# Editing a nanobody against a Sciscionella protein

The surface this nanobody covers is a patch of helices and loops on a nuclear transport factor 2 family protein from Sciscionella, where nonpolar side chains mingle with polar and acidic ones. All structures here are models, and every verdict on binding is a prediction scored from them, not a measurement.

Target: MSNTPNAGQVLRNCVELLEQGQFTEAIERYYADDVVVEHAFGIADPSRWEGKRALLEHLANAGPSTAREFHVRNVVLYEGADPEVAIVEWDTEGVSAVGKPFKAANLLVARVRGGRIVHSRDYHDHLRLAAANDALPGLVEALS

Starting nanobody: EVQLVESGGGLVQAGGSLRLSCVASGIKSNLLVNAWYRQPPGNERDWVATISRKHTKYADSVKGRFTVSRDNAKNTLYLQMNSLEPEDTATYYCWDLLREIWGQGTLVTVSS

The predicted pose of the binder on its target:
Amino acid sequence: MSNTPNAGQVLRNCVELLEQGQFTEAIERYYADDVVVEHAFGIADPSRWEGKRALLEHLANAGPSTAREFHVRNVVLYEGADPEVAIVEWDTEGVSAVGKPFKAANLLVARVRGGRIVHSRDYHDHLRLAAANDALPGLVEALS
Amino acid sequence: EVQLVESGGGLVQAGGSLRLSCVASGIKSNLLVNAWYRQPPGNERDWVATISRKHTKYADSVKGRFTVSRDNAKNTLYLQMNSLEPEDTATYYCWDLLREIWGQGTLVTVSS
């Protein structure tokens, strides 16, 4: 019997790195090379990344990499009947690149195969992040 | 994949002008809402200007001196900076609001 961790264990290990601020390491170790990640509440294209390389390129210029403070807090993991699927919710707290404090709730639904995340559907609070970057009026206009 | 690249920074004397460009690559749709921010040496990043389809908005410190514009055919955002002051010295960053990505920055130095 191969020693292949289930979705809950993979996601737990991944989140431990995220709590330490090691976002690149988490993706390198726990995401499949051909992973698909999508932002369920995504406002603009792209809201879907195909492949680990595309995801890492996005992260390099995204909030965790550019915020003055970025902390993962209050993590709760859920496991269900499908052993390939796990769900995690958490809060992000910090200070934006422009010095505004923020707190946002997040949730992610992951499918895991072969010890790696192969699909992730991520739910983020884009409104609170826009507000933290002084961008909320522009966001409201874009969606009006 | 999607990248924002700023250019046009440099050394300029007070009272002078510069035009910054920010080229978006890897996007399939037009620019929608973008902003310029700046980070003075040793300081925090500050908002400068925002442009959307219908509106522009400016920080009080740059109103009347700076103009933001864009060319959707080229996926390029511009910042025209006139009447520059030493206090405008900063690294200037381009931001795509809806895609939540930053450019890598271009340095503007305004000397007395």

Numbering runs sequentially along each chain, not by an antibody scheme. Edited residues always belong to the binder, whose variable loops are CDR1, CDR2 and CDR3. Each step builds on the best design so far and is compared with it.

## Step 1: Tyr52, Val97

Q: Ser52 in CDR2 hydrogen-bonds to target Glu141, and Leu97 in CDR3 packs against target Ala135, Gly138 and Leu139. What follows from tyrosine in place of Ser52 and valine in place of Leu97?

A: The variant ranks worse, with no reliable pose to inspect. Tyrosine may crowd Glu141, or valine may reach too little surface.

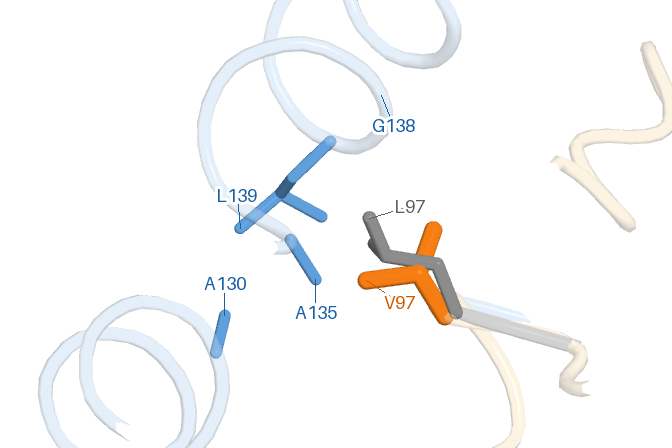
Valine in place of Leu97 near target Ala135, Gly138 and Leu139, with the old side chain gray, the new one orange and target residues blue. The close-ups each come from a single predicted structure, whose polar contacts are dashed; the text goes by what most predictions agree on, which may be fewer bonds.

## Step 2: Arg54, His95, Asn99

Q: Lys54's backbone bonds to target Glu141, Trp95 touches target Asn133, and Arg99 meets target Ala44 and Asp45. How about arginine in place of Lys54, histidine in place of Trp95 and asparagine in place of Arg99?

A: Predicted affinity is lower and the pose uncertain. Removing positive charge near Asp45 is one possible cause.

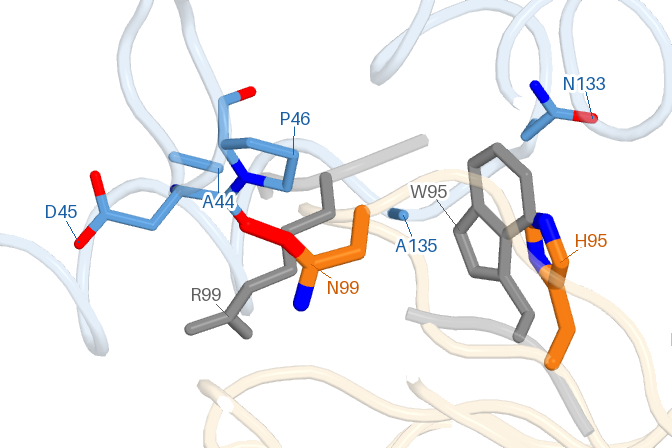
Asparagine in place of Arg99 and histidine in place of Trp95, near target Asp45 and Asn133.

## Step 3: Phe97, Asp101

Q: Leu97 lies against target Ala135, Gly138 and Leu139, and CDR3's Ile101 against target Asn61. What about phenylalanine in place of Leu97 and aspartate in place of Ile101?

A: The pair comes out behind in the prediction. No dependable pose emerges, though burying aspartate's charge could be costly.

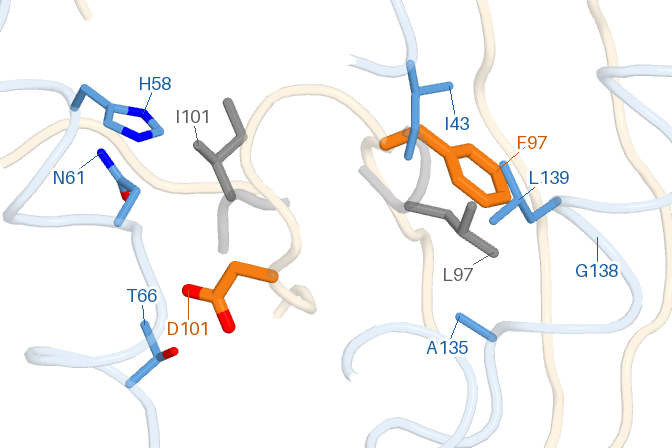
Phenylalanine in place of Leu97 and aspartate in place of Ile101, near target Leu139 and Asn61.

## Step 4: Tyr98, Thr99, Arg101

Q: In CDR3, Leu98 touches target Ile43 and Ala142, Arg99 bonds to target Asp45's backbone, and Ile101 meets target Asn61. What comes of tyrosine in place of Leu98, threonine in place of Arg99 and arginine in place of Ile101?

A: This is predicted to destabilize the complex. Placement is unresolved, but tyrosine's hydroxyl may suit its nonpolar surroundings poorly.

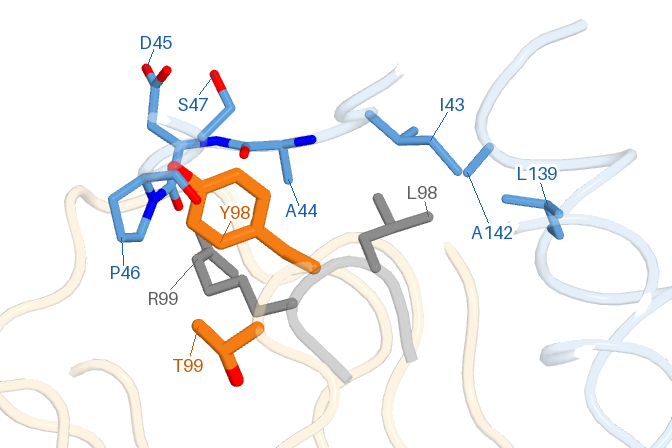
Tyrosine in place of Leu98 and threonine in place of Arg99, overlaid on the earlier pose near target Ile43 and Asp45.

## Step 5: Ile33, Val97, Tyr98

Q: CDR1's Val33 joins Leu97 and Leu98 in covering target Ile43, Ala135, Gly138, Leu139 and Ala142. How do isoleucine in place of Val33, valine in place of Leu97 and tyrosine in place of Leu98 fare?

A: They are inferior by the score and yield no trustworthy pose. Reshaping three neighbors together may spoil their fit.

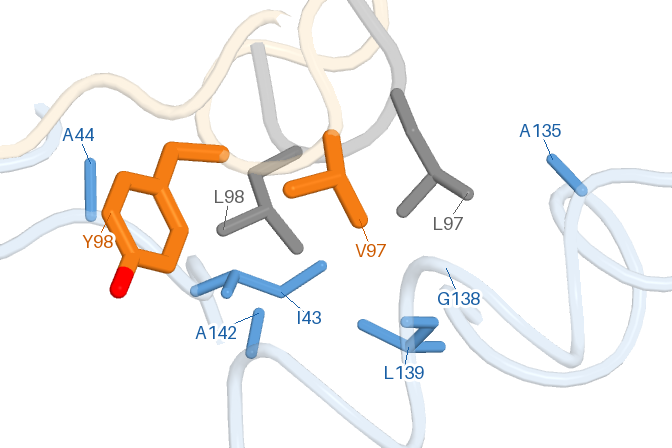
Tyrosine in place of Leu98 and valine in place of Leu97, near target Ile43, Leu139 and Ala142.

## Step 6: Lys32, Thr52

Q: CDR1's Leu32 has no consistent target contact, while Ser52 bonds to target Glu141. What happens with lysine in place of Leu32 and threonine in place of Ser52?

A: Predicted affinity is higher, and both edits carry forward. Threonine keeps the hydrogen bond, and Lys32 finds no regular partner. Binder Lys54 now packs against Glu141, while binder Arg99 leaves target Ala44. These contacts do not clearly explain the gain.

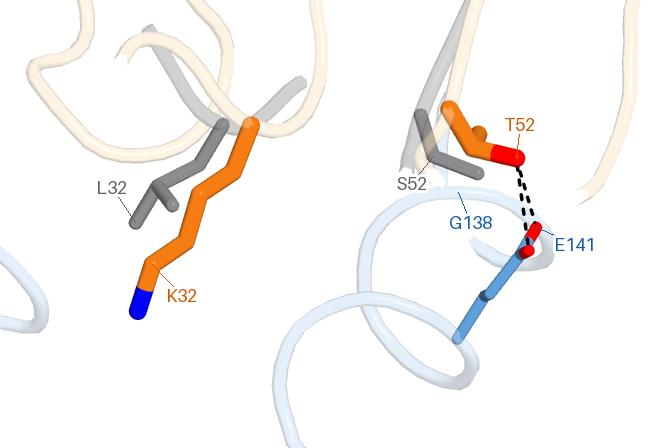
Threonine in place of Ser52 and lysine in place of Leu32, with target Gly138 and Glu141.

## Step 7: Asn28, Phe97

Q: The backbone of CDR1's Lys28 bonds to target Asp45, and Leu97 touches target Ala135 and Leu139. What about asparagine in place of Lys28 and phenylalanine in place of Leu97?

A: The variant ranks far worse. Without a credible pose, the cause stays open.

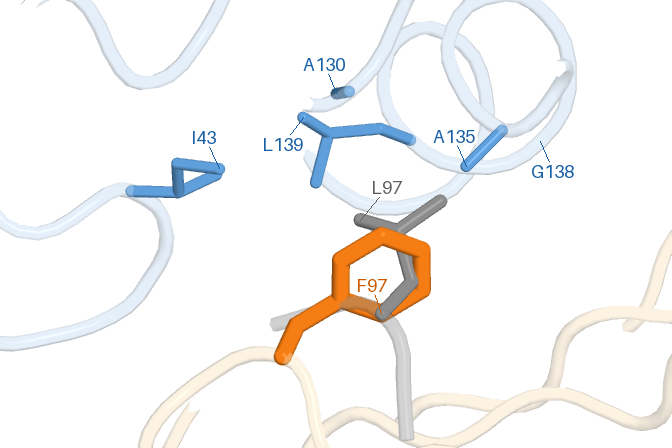
Phenylalanine in place of Leu97 near target Ala135, Gly138 and Leu139.

## Step 8: Tyr52, Asp54, Tyr55

Q: Thr52 and Lys54's backbone bond to target Glu141, which His55 only grazes. What follows from tyrosine in place of Thr52, aspartate in place of Lys54 and tyrosine in place of His55?

A: Predicted affinity is much lower, and no pose is convincing. Aspartate may repel Glu141, and two large rings may crowd it.

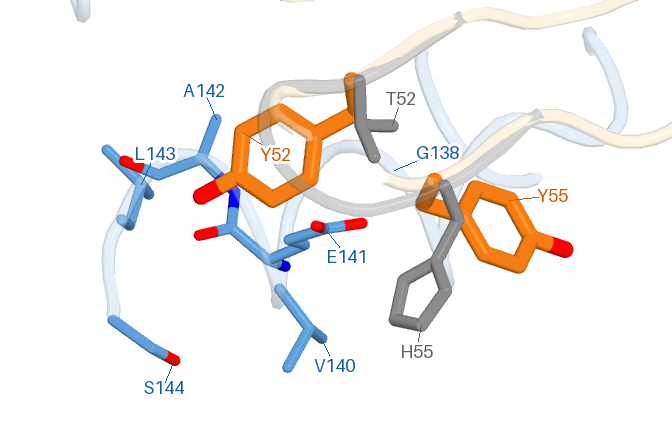
Tyrosine in place of both Thr52 and His55, overlaid on the earlier pose near target Glu141.

## Step 9: Lys53, Phe97

Q: CDR2's Arg53 brushes target Glu141, and Leu97 touches target Ala135 and Leu139. How do lysine in place of Arg53 and phenylalanine in place of Leu97 compare?

A: They come out behind in the prediction. Lysine still brushes Glu141, but the ring packs only against Ala135. Binder Ile101 gains target Asn61, while binder Trp95 loses target Asn133 and binder Arg99 its salt bridge to target Asp45. The ring may fit this pose awkwardly.

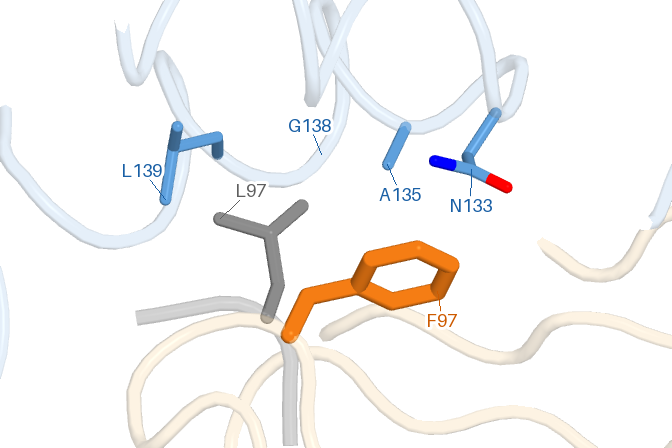
Phenylalanine in place of Leu97 near target Asn133, Ala135 and Leu139.

## Step 10: Asn28, Lys53, Phe97

Q: Lys28 meets target Asp45, Arg53 skims target Glu141, and Leu97 touches target Ala135 and Leu139. What if asparagine in place of Lys28, lysine in place of Arg53 and phenylalanine in place of Leu97 come together?

A: The trio is far inferior by the score, with no settled pose. Since it adds only Asn28 to step 9, Lys28 seems useful in this setting.

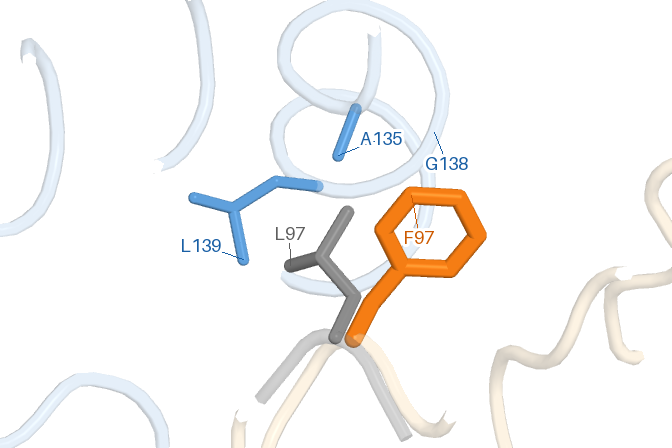
Phenylalanine in place of Leu97 beside target Ala135, Gly138 and Leu139.

## Step 11: Gly29, Ala52

Q: CDR1's Ser29 hydrogen-bonds to target Asp45, and Thr52 to target Glu141. What comes of glycine in place of Ser29 and alanine in place of Thr52?

A: The pair is predicted to destabilize the complex. Alanine still touches Glu141, but both hydrogen bonds vanish, as does binder Arg99's salt bridge to Asp45. New contacts elsewhere apparently cannot make up for the lost hydroxyls.

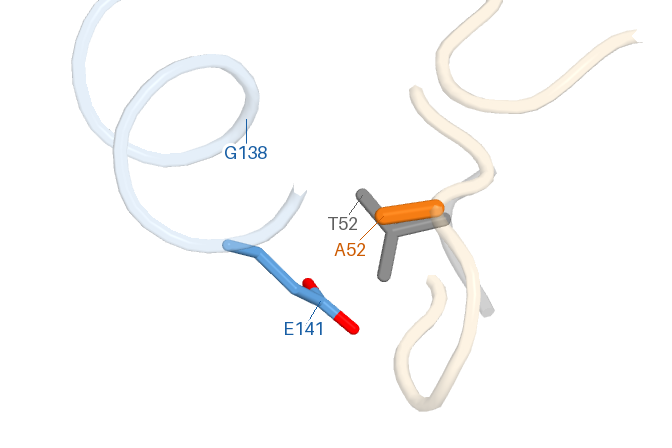
Alanine in place of Thr52 near target Gly138 and Glu141.

## Step 12: Gln53, Phe98, Val101

Q: Arg53 grazes target Glu141, Leu98 packs against target Ile43 and Ala142, and Ile101 skims target His58, Asn61 and Ala62. How about glutamine in place of Arg53, phenylalanine in place of Leu98 and valine in place of Ile101?

A: The variant ranks worse. Phenylalanine adds target Ala44, Leu139 and Leu143, while the other two remain peripheral. Binder His55 gains a bond to Glu141 as binder Lys54 loses one. Wider packing does not ensure a better prediction.

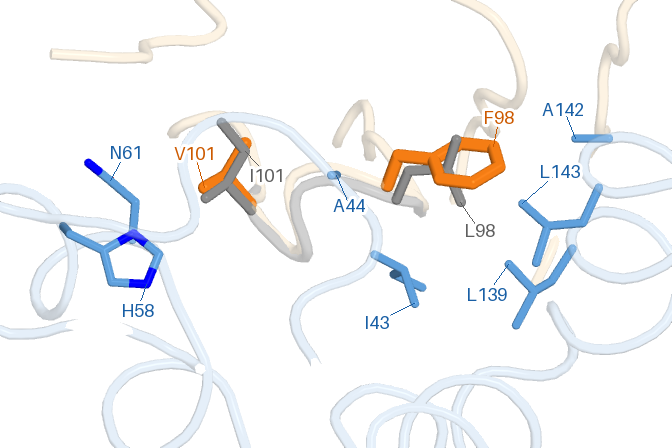
Phenylalanine in place of Leu98 and valine in place of Ile101, near target Ile43, Leu139 and Asn61.

## Step 13: Leu33, Ser52, Arg54

Q: Val33 touches target Gly138 and Ala142, while Thr52 and Lys54 bond to target Glu141. What happens with leucine in place of Val33, serine in place of Thr52 and arginine in place of Lys54?

A: They are predicted to stabilize the complex, giving a new best design so far. The pose shifts: leucine covers Gly138 and target Leu139, both bonds to Glu141 persist, and binder Lys32 bonds to Ala142's backbone. Binder Tyr37 trades target Val98 and Asn133 for Thr66. Leucine's reach may help, though no edit is isolated.

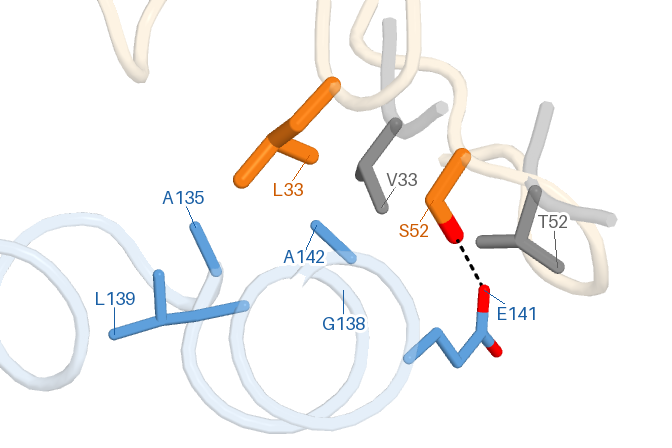
Leucine in place of Val33 and serine in place of Thr52, near target Gly138, Leu139 and Glu141.

## Step 14: Trp32, Asn53, Val54

Q: Lys32 bonds to target Ala142's backbone, and Arg53 and Arg54 to target Glu141. What about tryptophan in place of Lys32, asparagine in place of Arg53 and valine in place of Arg54?

A: Predicted affinity is far lower and the pose indeterminate. Stripping three positive charges from around an acidic residue probably hurts.

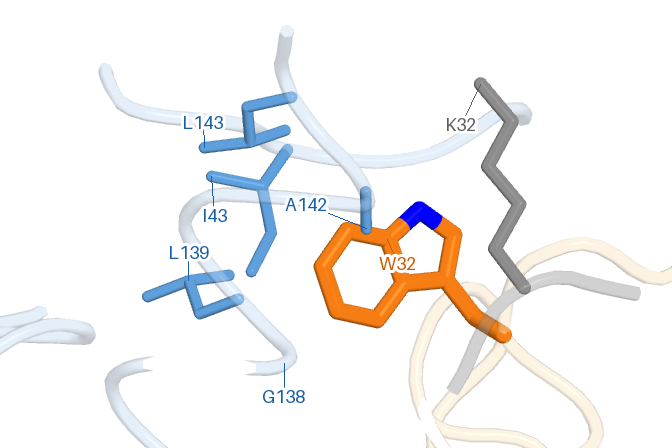
Tryptophan in place of Lys32, overlaid on the earlier pose near target Leu139 and Ala142.

## Step 15: Asp52, Glu99

Q: Ser52 bonds to target Glu141, and Arg99 to target Asp45's backbone. How do aspartate in place of Ser52 and glutamate in place of Arg99 fare?

A: They come out far behind in the prediction. No reliable pose results, but each puts acid near acid, so repulsion is likely.

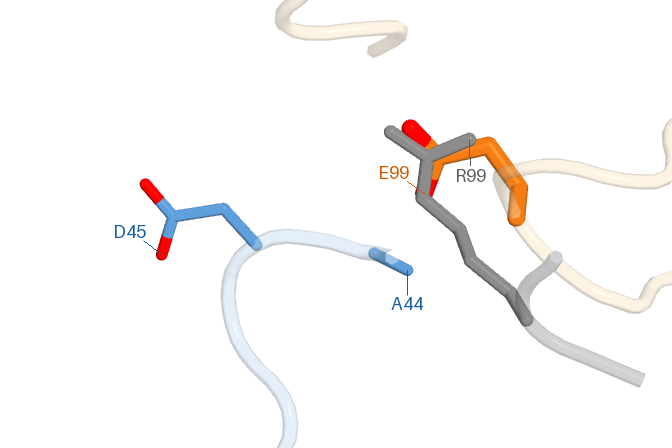
Glutamate in place of Arg99 near target Ala44 and Asp45.

## Step 16: Val33, Leu99

Q: Leu33 covers target Gly138 and Leu139, and Arg99 bonds to target Asp45's backbone. What follows from valine in place of Leu33 and leucine in place of Arg99?

A: The variant ranks much worse. Valine reaches only Gly138, leucine's side chain cannot hydrogen-bond to Asp45, and binder Lys32 loses its bond to target Ala142. Either edit could be responsible.

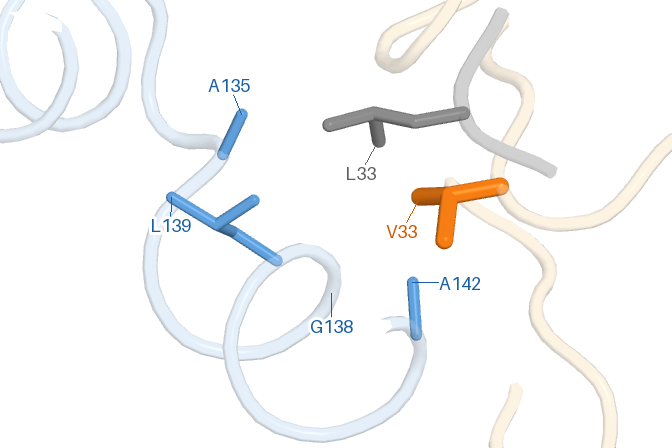
Valine in place of Leu33 near target Gly138, Leu139 and Ala142.

## Step 17: Asn28, Phe97

Q: Lys28 now rests against target Asp45, and Leu97 only grazes target Ala135. What comes of asparagine in place of Lys28 and phenylalanine in place of Leu97?

A: The pair is superior by the score and carries forward. Asparagine hardly meets Asp45, but the ring packs against target Ala130, Asn133 and Ala135. The same edits ranked far worse in step 7, so the shifted pose probably opens space that the ring can fill.

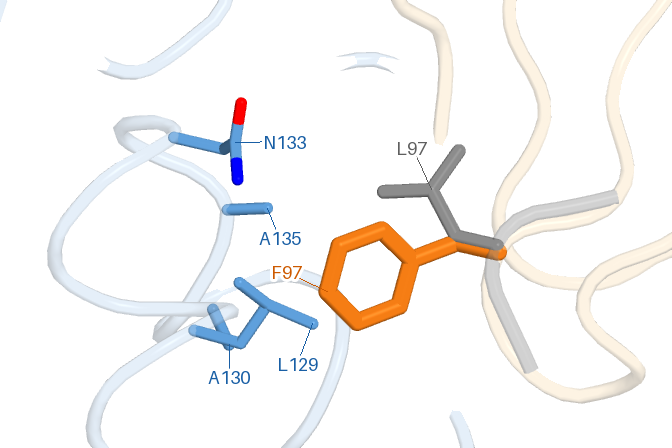
Phenylalanine in place of Leu97 near target Ala130, Asn133 and Ala135.

## Step 18: Asn33, Lys53, Ile56

Q: Leu33 covers target Gly138 and Leu139, Arg53's backbone bonds to target Glu141, and CDR2's Thr56 has no lasting contact. How about asparagine in place of Leu33, lysine in place of Arg53 and isoleucine in place of Thr56?

A: They are predicted to destabilize the complex greatly. The pose moves, asparagine meets target Ala142 instead, and neither Lys53 nor Ile56 holds a contact. Losing nonpolar cover over Leu139 plausibly contributes.

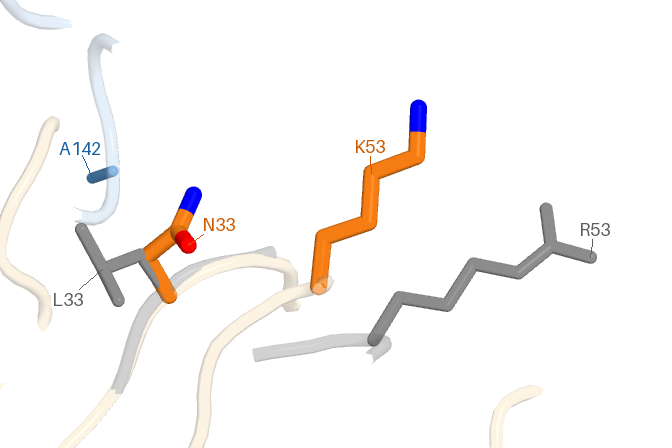
Asparagine in place of Leu33 and lysine in place of Arg53 near target Ala142, with the old binder overlaid on the new pose.

## What the target wants

The best design overall comes from step 17 and differs from the start at Asn28, Lys32, Leu33, Arg54 and Phe97. It ranks far better than the starting nanobody, and its interface is predicted with moderate confidence.

Final nanobody: EVQLVESGGGLVQAGGSLRLSCVASGINSNLKLNAWYRQPPGNERDWVATISRRHTKYADSVKGRFTVSRDNAKNTLYLQMNSLEPEDTATYYCWDFLREIWGQGTLVTVSS

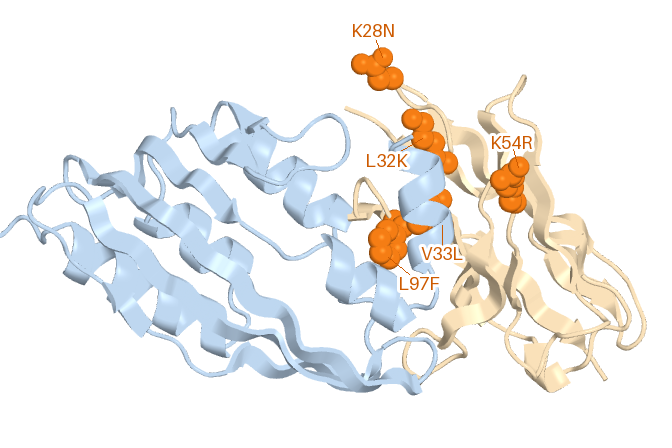
The final complex, with the target pale blue, the binder pale orange and side chains that differ from the start as orange spheres.

Because edits come in groups, advice on single positions is inference. The predictions favor nonpolar binder side chains over the target's helical patch: Leu33 on Gly138 and Leu139, Leu98 between Ile43 and Ala142, and, once the pose allows it, Phe97 on Ala130, Asn133 and Ala135. Binder Ile101 meets target Asn61, and the unedited framework residues Tyr37, Trp47 and Trp102 cover the target around Pro64, Thr66 and Ala97.

Near the target's acids, the predictions favor hydrogen-bond donors and positive charge. That means serine or threonine at binder position 52 and basic residues at 53 and 54 beside Glu141, with Lys32 reaching neighboring Ala142 and Arg99 at Asp45. They disfavor acids or bulky rings around Glu141, an asparagine at binder position 33, rings at 98, and every tested replacement of Arg53, Arg99 or Ile101.